Client: A tryptophan sits in a loop near the start of my target, a bacterial BrnT family toxin, and I have a nanobody modelled against that patch.

The target sequence is MRLRYLDWDETIVKHIARHNITPNEVEEAFEGKHLVYKSRDGRYTLLGRSSAGRYLMIAFVVKVGIVHVITSRDMNRAEKKRYQ

The starting nanobody is QVQLQESGGGSVQAGGSLKLSCAASGRTSSINVMGWFRQAPGQDREFVATIFRSGLPVYADSVKGRFTISRDNAKNTGYLQMNSLKPEDTAVYYCAAGRGGWLSRPEGYDYWGQGTQVTVSS

Co-folded model of the target and the binder:
């Protein structure tokens, strides 16, 4: 899935930094090959990889056609299996 | 509606330092992020760093630890302190400003400067 519009909240940038994840890595995962599915309460989950090959889970919502990242972390084992 | 003007470029030997400035004028209240991209001949523009109005910085991996981005909101001016410069840092450096969409992509920025040359010799 290629998403044209994204808007970063500074609180989210600080939050994912606690997982040693940068906005660059998240953006790379959106741009590369990824799996997206709807989770709950209008949230989506993206499973993708950074350019360096890191396996990322990204939770986001879409409001008025704009992506808003909620959180990101490394994939767990089940997520890696689903991605592959 | 917003004009950006870079300054501070020049030539320096490897290991040296330079500080770039980006002065914003016009309707600067629309600027949430100010950032820097660079372009070497024959290459696409590459993200370097960006900083939110709050002072929160974001860096490309290639410059983290060597470059420091800052801004002075009262002067509507952003700065990029470049230390430990390498020949591969040679490029035209562009200041960019926007609302905070894509941070590491040019499409996330609404306003651009004309660029300033940085040359790092061996």
């Amino acid at each position: 899935m290629r998403l044209r519009y994204l808007d970063w909240d500074e609180t989210i940038v600080k939050h994912i930094a606690r997982h040693n994840i940068t906005p660059n890595e998240v953006e790379e995962a959106f741009e590369g090959k990824h799996l997206v599915y709807k989770s709950r309460d209008g949230r989506y989950t993206l499973l993708g990889r950074s350019s360096a090959g890191r396996y990322l889970m990204i939770a986001f919502v879409v409001k008025v056609g704009i992506v808003h990242v909620i959180t990101s972390r490394d994939m767990n084992r089940a997520e890696k299996k689903r991605y592959q | 509606q917003v004009q950006l003007q870079e300054s501070g470029g020049g030539s320096v030997q490897a290991g040296g330092s330079l500080k770039l400035s980006c002065a914003a004028s016009g309707r600067t209240s629309s600027i949430n992020v100010m950032g820097w991209f660079r372009q070497a001949p024959g290459q696409d523009r590459e993200f370097v760093a960006t900083i939110f109005r709050s002072g929160l910085p974001v860096y490309a991996d290639s410059v983290k630890g060597r470059f420091t981005i800052s801004r002075d909101n009262a002067k509507n001016t952003g700065y990029l302190q470049m230390n430990s410069l390498k020949p591969e840092d040679t490029a035209v450096y562009y200041c960019a400003a926007g609302r905070g969409g894509w941070l590491s992509r040019p499409e996330g920025y609404d306003y651009w400067g004309q660029g300033t040359q940085v040359t790092v010799s061996s």

Consultant: I number residues sequentially along each chain, without an antibody numbering scheme. Every structure and outcome here is computed rather than measured, and reflects how a prediction rates each variant's interface.

That tryptophan is the target's Trp8. The binder's CDR2 faces the target helix bearing Glu10, Val13 and Lys14, while CDR3 runs from Trp8 across to the target's Asn24, Glu27, Phe30 and Glu31. Each candidate changes the binder and is compared with the working design, the best one so far.

Client: What happens with alanine in place of Ser104, in CDR3?

Consultant: The ranking hardly moves, so the working design stays. Serine touches the target's Asn24 and hydrogen-bonds to its Glu27 through both side chain and backbone. Alanine gives up only the side-chain bond, which suggests that serine's hydroxyl adds little.

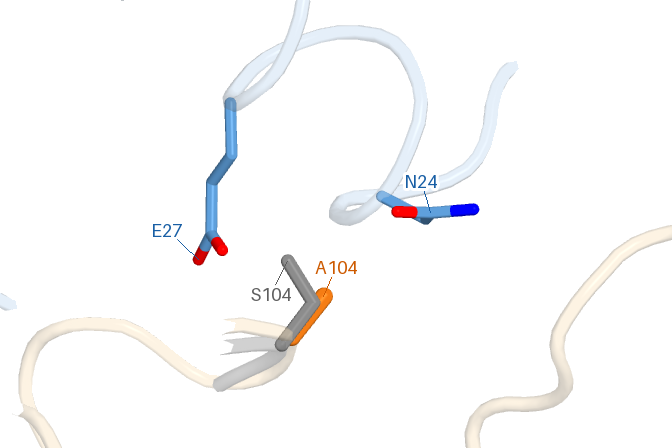
Alanine in place of Ser104 beside Asn24 and Glu27, with the old side chain gray, the new one orange and target residues blue. Each close-up shows one of several predicted models, with close polar atoms joined by dashes; some don't hold up in repeat predictions, and the text doesn't count them.

Client: And phenylalanine in place of Val58, in CDR2, with alanine in place of Gly101, in CDR3?

Consultant: That candidate ranks far lower. Phenylalanine keeps valine's contact with the target's Pro23 and extends to Thr22. Position 101 only grazes the target either way, but the binder's Trp102 loses the target's Phe30. Added bulk may displace CDR3, though either change could be responsible.

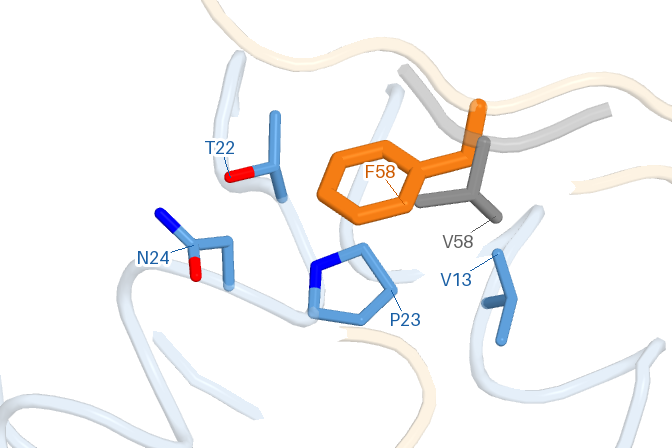
Phenylalanine in place of Val58, with the target's Val13, Thr22, Pro23 and Asn24.

Client: What about threonine in place of Ser104?

Consultant: It comes out ahead in the prediction, and Thr104 enters the working design. Threonine keeps all of serine's contacts and also rests against the target's Glu27. Since removing the hydroxyl makes little difference, the gain plausibly comes from the extra methyl group, which can fill space and steady the loop.

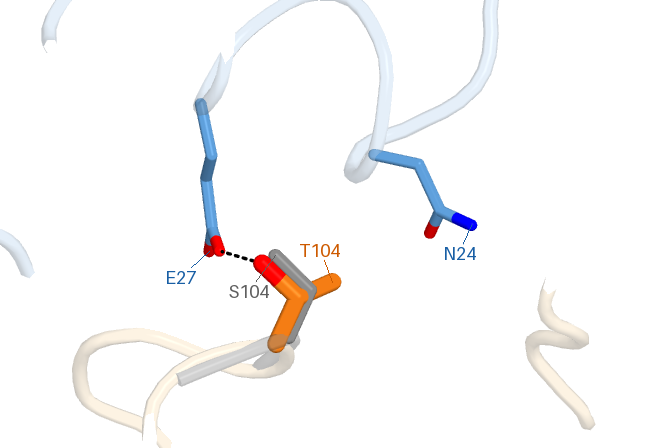
Threonine in place of Ser104, next to the target's Asn24 and Glu27.

Client: Suppose we combine phenylalanine in place of Val58 with methionine in place of Thr104.

Consultant: The modelled interaction gets much weaker. The ring reaches the target's Val13 and Thr22 as well as Pro23. Methionine still lies against the target's Asn24 and Glu27 but cannot make threonine's side-chain hydrogen bond, and the binder's Trp102 loses the target's Glu31. Phe58 is now suspect, but it has not appeared alone.

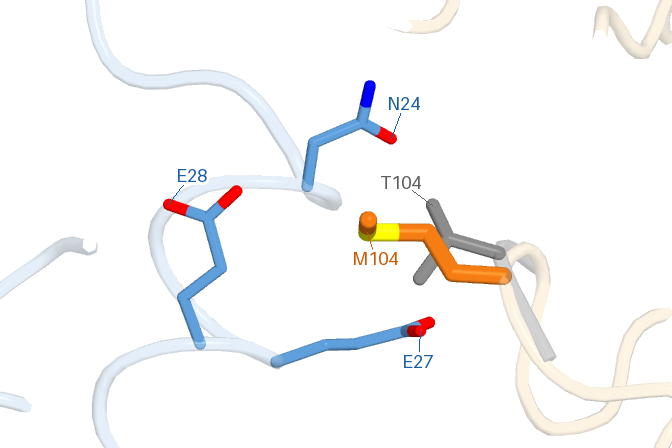
Methionine in place of Thr104, with the target's Asn24, Glu27 and Glu28.

Client: How about aspartate in place of Trp102 and asparagine in place of Arg105, both in CDR3?

Consultant: The pair ranks far worse, and the prediction finds no reliable binding arrangement. Tryptophan spans the target's Leu6, Glu27, Phe30 and Glu31 and hydrogen-bonds to the backbone of its Arg4. Arginine forms a salt bridge with the target's Glu31 in the starting model. Removing a broad ring and a positive charge while adding an acid probably suits this acidic patch poorly.

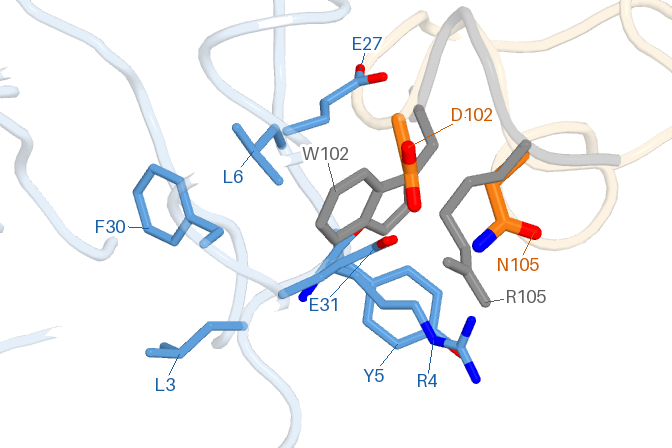
Aspartate in place of Trp102 and asparagine in place of Arg105, with target residues including Arg4, Leu6, Glu27, Phe30 and Glu31.

Client: What does leucine in place of Phe52 do in CDR2?

Consultant: It is predicted to weaken binding sharply. Phenylalanine covers the target's Glu10 and Val13, whereas leucine reaches only Glu10. The backbone hydrogen bond between the binder's Gly100 and the target's Trp8 also disappears. Being hydrophobic seems insufficient here, and the ring may help seat the neighbouring loop.

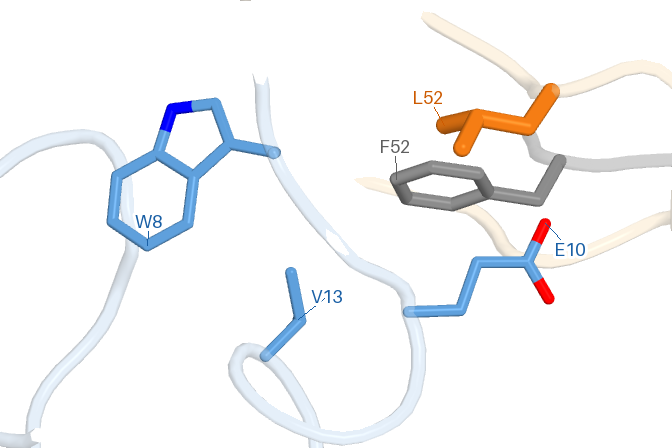
Leucine in place of Phe52, near the target's Trp8, Glu10 and Val13.

Client: And threonine in place of Gly101, together with tryptophan in place of Thr104?

Consultant: This candidate falls far behind in the prediction, with no dependable pose. Gly101 skims the target's Leu6, Asp7, Trp8 and Glu27, while Thr104 hydrogen-bonds to that same glutamate. Both replacements are larger, so crowding is plausible, but I cannot separate their effects.

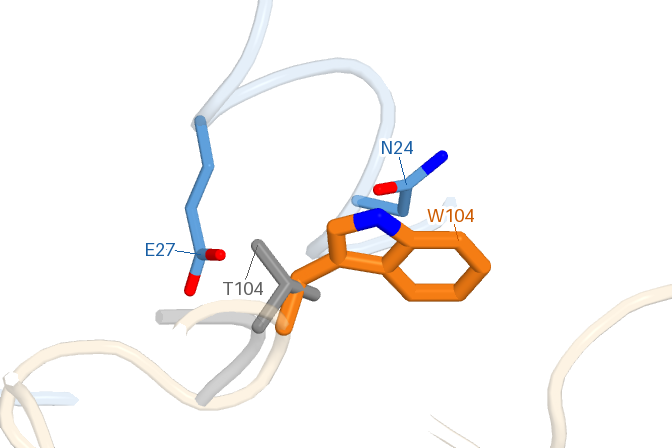
Tryptophan in place of Thr104, with the target's Asn24 and Glu27.

Client: What of tyrosine in place of Leu56, in CDR2, plus alanine in place of Asp110, in CDR3?

Consultant: Together they rank higher, and both join the working design. Leucine touches the target's Glu10, Val13 and Lys14, and tyrosine keeps Glu10 and Lys14. Position 110 has no stable target contact before or after. The binder's Thr104 gains a hydrogen bond to the target's Asn24 but stops packing against Glu27.

A ring with a polar tip may suit those long charged side chains, and removing an acid may help near an acidic site. Neither change can take the credit alone.

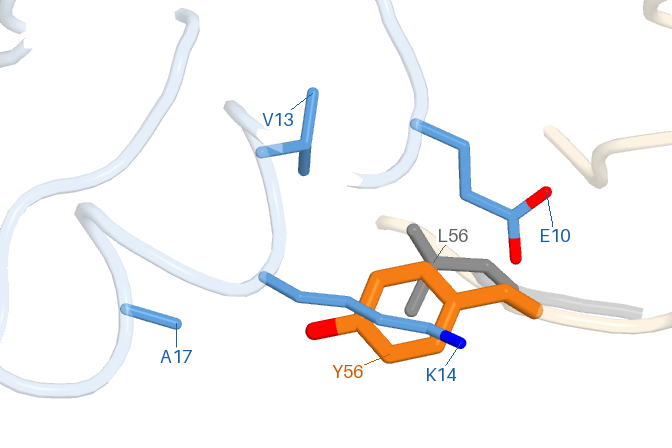
Tyrosine in place of Leu56, alongside the target's Glu10, Val13, Lys14 and Ala17.

Client: What if we put tyrosine in place of Phe52 and tyrosine in place of Leu103?

Consultant: The result ranks much lower, and no convincing complex emerges. Phe52 rests on the target's Glu10 and Val13. Leu103, in CDR3, sits against the target's Trp8 and Pro23, with its backbone bonded to Glu27. These largely nonpolar spots may lack room for a hydroxyl or a bigger side chain, though one change alone might account for the loss.

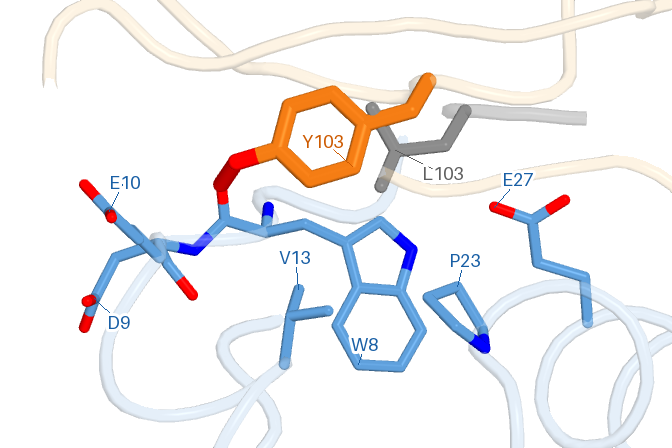
Tyrosine in place of Leu103, with target residues including Trp8, Val13, Pro23 and Glu27.

Client: How does arginine in place of Trp102 fare?

Consultant: It ranks far worse. Arginine makes salt bridges with the target's Glu27 and Glu31, contacts its Leu3 and forms a backbone bond with its Leu6. But tryptophan's packing on the target's Leu6 and Phe30 goes, as does its bond to Arg4. The binder's Thr104 also loses its backbone bond to the target's Glu27, and Arg105 no longer packs against Glu31. Matching charges apparently cannot replace the ring's fit.

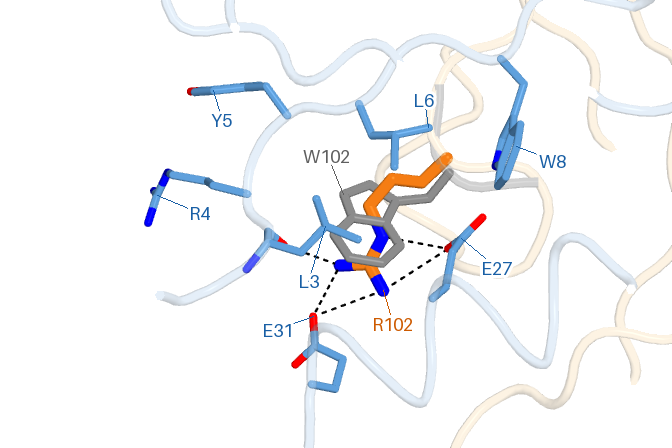
Arginine in place of Trp102, with target residues including Leu3, Arg4, Leu6, Glu27 and Glu31.

Client: And glutamate in place of Tyr56?

Consultant: Predicted binding becomes much weaker. Glutamate touches the target's Glu10 and Lys14 just as tyrosine does, but the binder's Ser54 loses its hydrogen bond to Glu10. Repulsion from that glutamate may outweigh any attraction to the lysine.

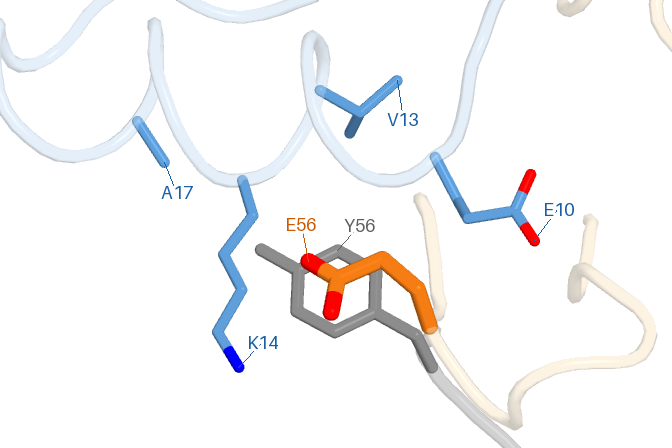
Glutamate in place of Tyr56, facing the target's Glu10, Val13, Lys14 and Ala17.

Client: What about asparagine in place of Phe52?

Consultant: It comes out far behind, and the prediction cannot place the binder with confidence. A small polar amide is probably a poor substitute for the ring's broad contact with the target's Val13 and the carbon chain of its Glu10.

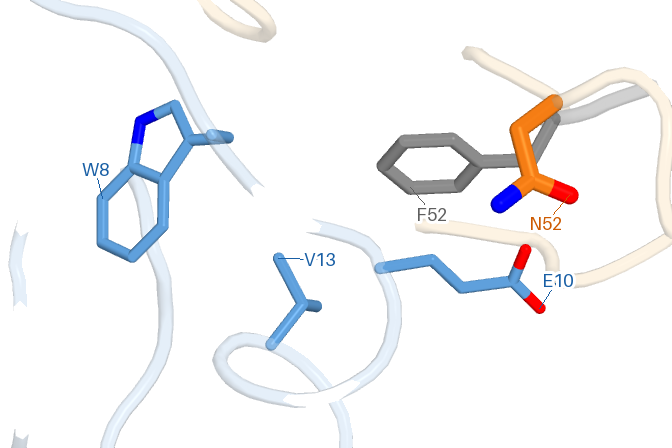
Asparagine in place of Phe52, laid onto the earlier design's pose, with the target's Trp8, Glu10 and Val13.

Client: Take tyrosine in place of Ser54, in CDR2, with tryptophan in place of Gly101.

Consultant: That combination ranks much worse. Serine's hydrogen bond to the target's Glu10 gives way to a glancing touch. Unlike glycine, tryptophan packs against the target's Asp7 and Ile66. Elsewhere, the binder's Phe52 reaches the target's Asp9, its Arg99 forms a salt bridge with the target's Asp7, and its Trp102 gains a backbone bond to the target's Leu6. Despite these additions, the lost bond or a distorted loop may matter more, but the contacts do not settle it.

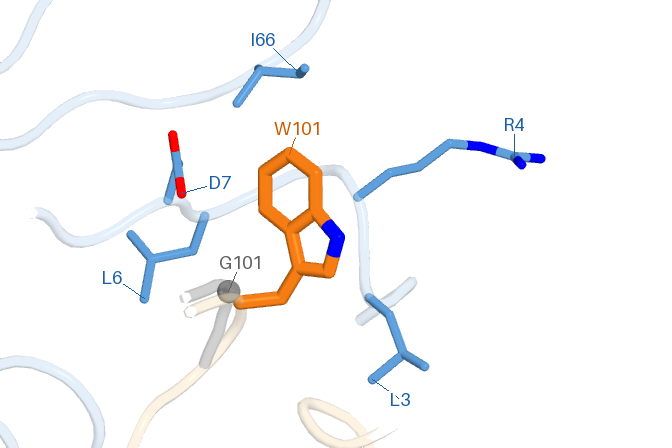
Tryptophan in place of Gly101, with target residues including Leu6, Asp7 and Ile66.

Client: And glycine in place of Ser54?

Consultant: The modelled interaction gets stronger, so the working design takes Gly54. The hydrogen bond to the target's Glu10 now comes from the backbone, and the binder's Tyr56 adds a backbone bond to the same residue. Phe52 gains contact with the target's Trp8. At the target's Asn24, the binder's Tyr59 recovers a backbone bond seen in the starting model, while Thr104 loses its bond. Glycine's flexibility may let CDR2 settle more closely around the glutamate.

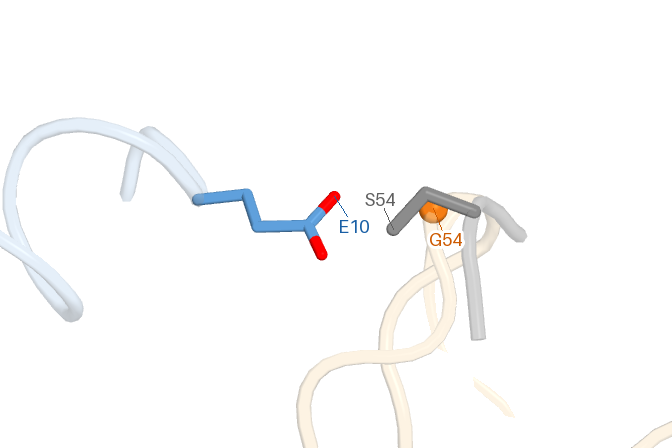
Glycine in place of Ser54, beside the target's Glu10.

Client: With Gly54 present, what does leucine in place of Phe52 do?

Consultant: Again it ranks far lower. The ring now touches the target's Trp8, Glu10 and Val13, and leucine keeps only Glu10. The binder's Trp102 also loses the target's Phe30. In both settings, then, the effect of removing this ring extends into CDR3.

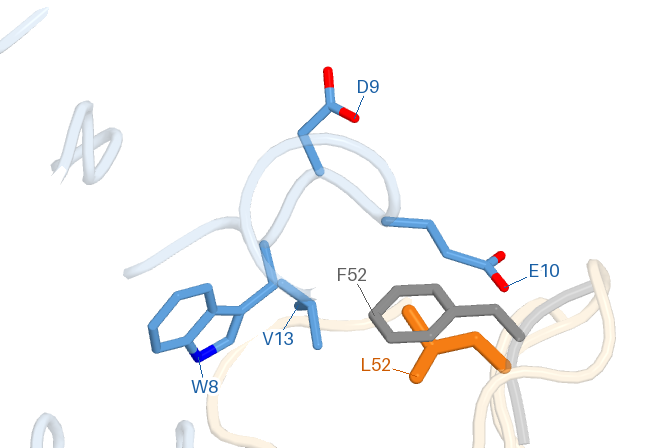
Leucine in place of Phe52, with the target's Trp8, Asp9, Glu10 and Val13.

Client: How about arginine in place of Leu103?

Consultant: That is predicted to weaken binding greatly, leaving no trustworthy pose. Although leucine's backbone bonds to the target's Glu27, its side chain lies against Trp8 and Pro23. A long, charged side chain probably fits badly on those nonpolar rings, even with an acid nearby.

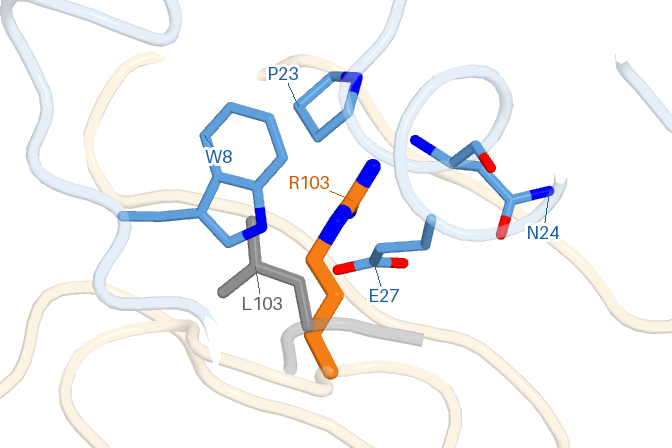
Arginine in place of Leu103, among the target's Trp8, Pro23, Asn24 and Glu27.

Client: And histidine in place of Arg53, in CDR2?

Consultant: It ranks about level, and the working design keeps arginine. Both side chains merely brush the target's Glu10, so this position seems to contribute little directly.

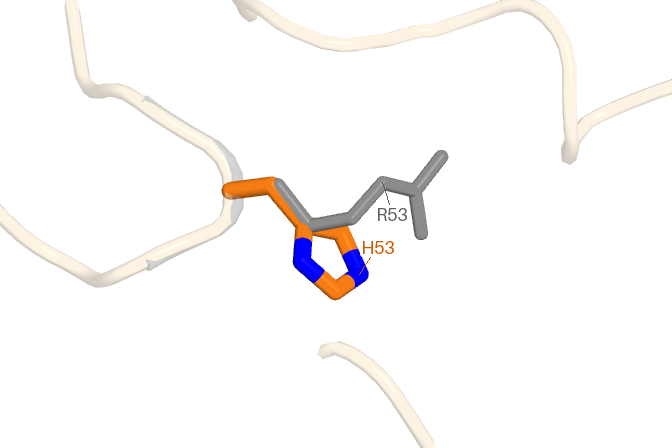
Histidine in place of Arg53, with no target residue close enough to be drawn.

Client: What happens with aspartate in place of Phe52?

Consultant: The candidate comes out far behind, without a well-defined pose. Aspartate removes the ring that meets the target's Trp8 and Val13 and would put a negative charge near its Glu10. The missing ring may be enough, since uncharged leucine and asparagine also rank far lower.

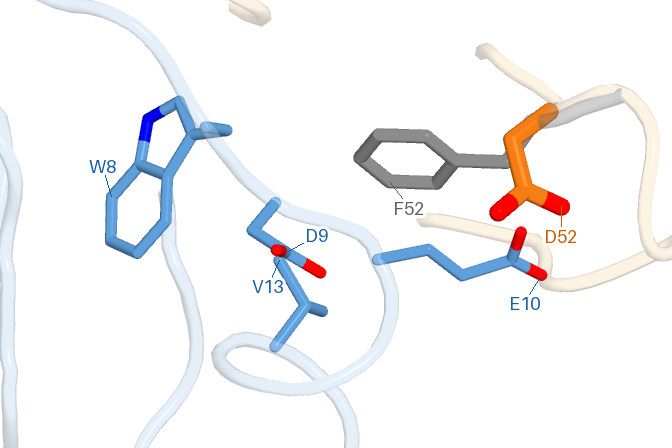
Aspartate in place of Phe52, laid onto the earlier design's pose, with the target's Trp8, Asp9, Glu10 and Val13.

Client: Which design is best overall?

Consultant: The one carrying Gly54, Tyr56, Thr104 and Ala110. It ranks far above the starting nanobody, and its interface is predicted with confidence.

Its sequence is QVQLQESGGGSVQAGGSLKLSCAASGRTSSINVMGWFRQAPGQDREFVATIFRGGYPVYADSVKGRFTISRDNAKNTGYLQMNSLKPEDTAVYYCAAGRGGWLTRPEGYAYWGQGTQVTVSS

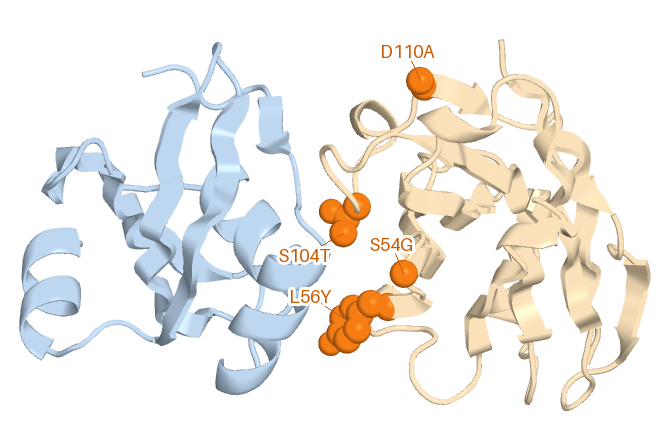
The whole final complex, with the target pale blue, the binder pale orange and side chains that differ from the start as orange spheres.

Client: So what does this target want from a binder?

Consultant: The predictions favor well-fitted hydrophobic side chains surrounded by backbone hydrogen bonds. They favor phenylalanine at binder position 52 against the target's Trp8, Glu10 and Val13, tryptophan at 102 across its Leu6 and Phe30, and leucine at 103 against its Trp8 and Pro23. The binder's Gly100 backbone pairs with the target's Trp8.

Around that core, they favor glycine at 54 for backbone bonding to the target's Glu10, and a compact threonine at 104 beside its Asn24 and Glu27. Tyrosine at 56 and alanine at 110 are supported as a pair. Keeping the binder's Val58 and Gly101 small looks prudent, though larger residues there appear only alongside other changes.

The predictions argue against shrinking the ring at 52, placing acids beside the target's Glu10, or trading the hydrophobic residues at 102 and 103 for charged ones, even where new salt bridges form.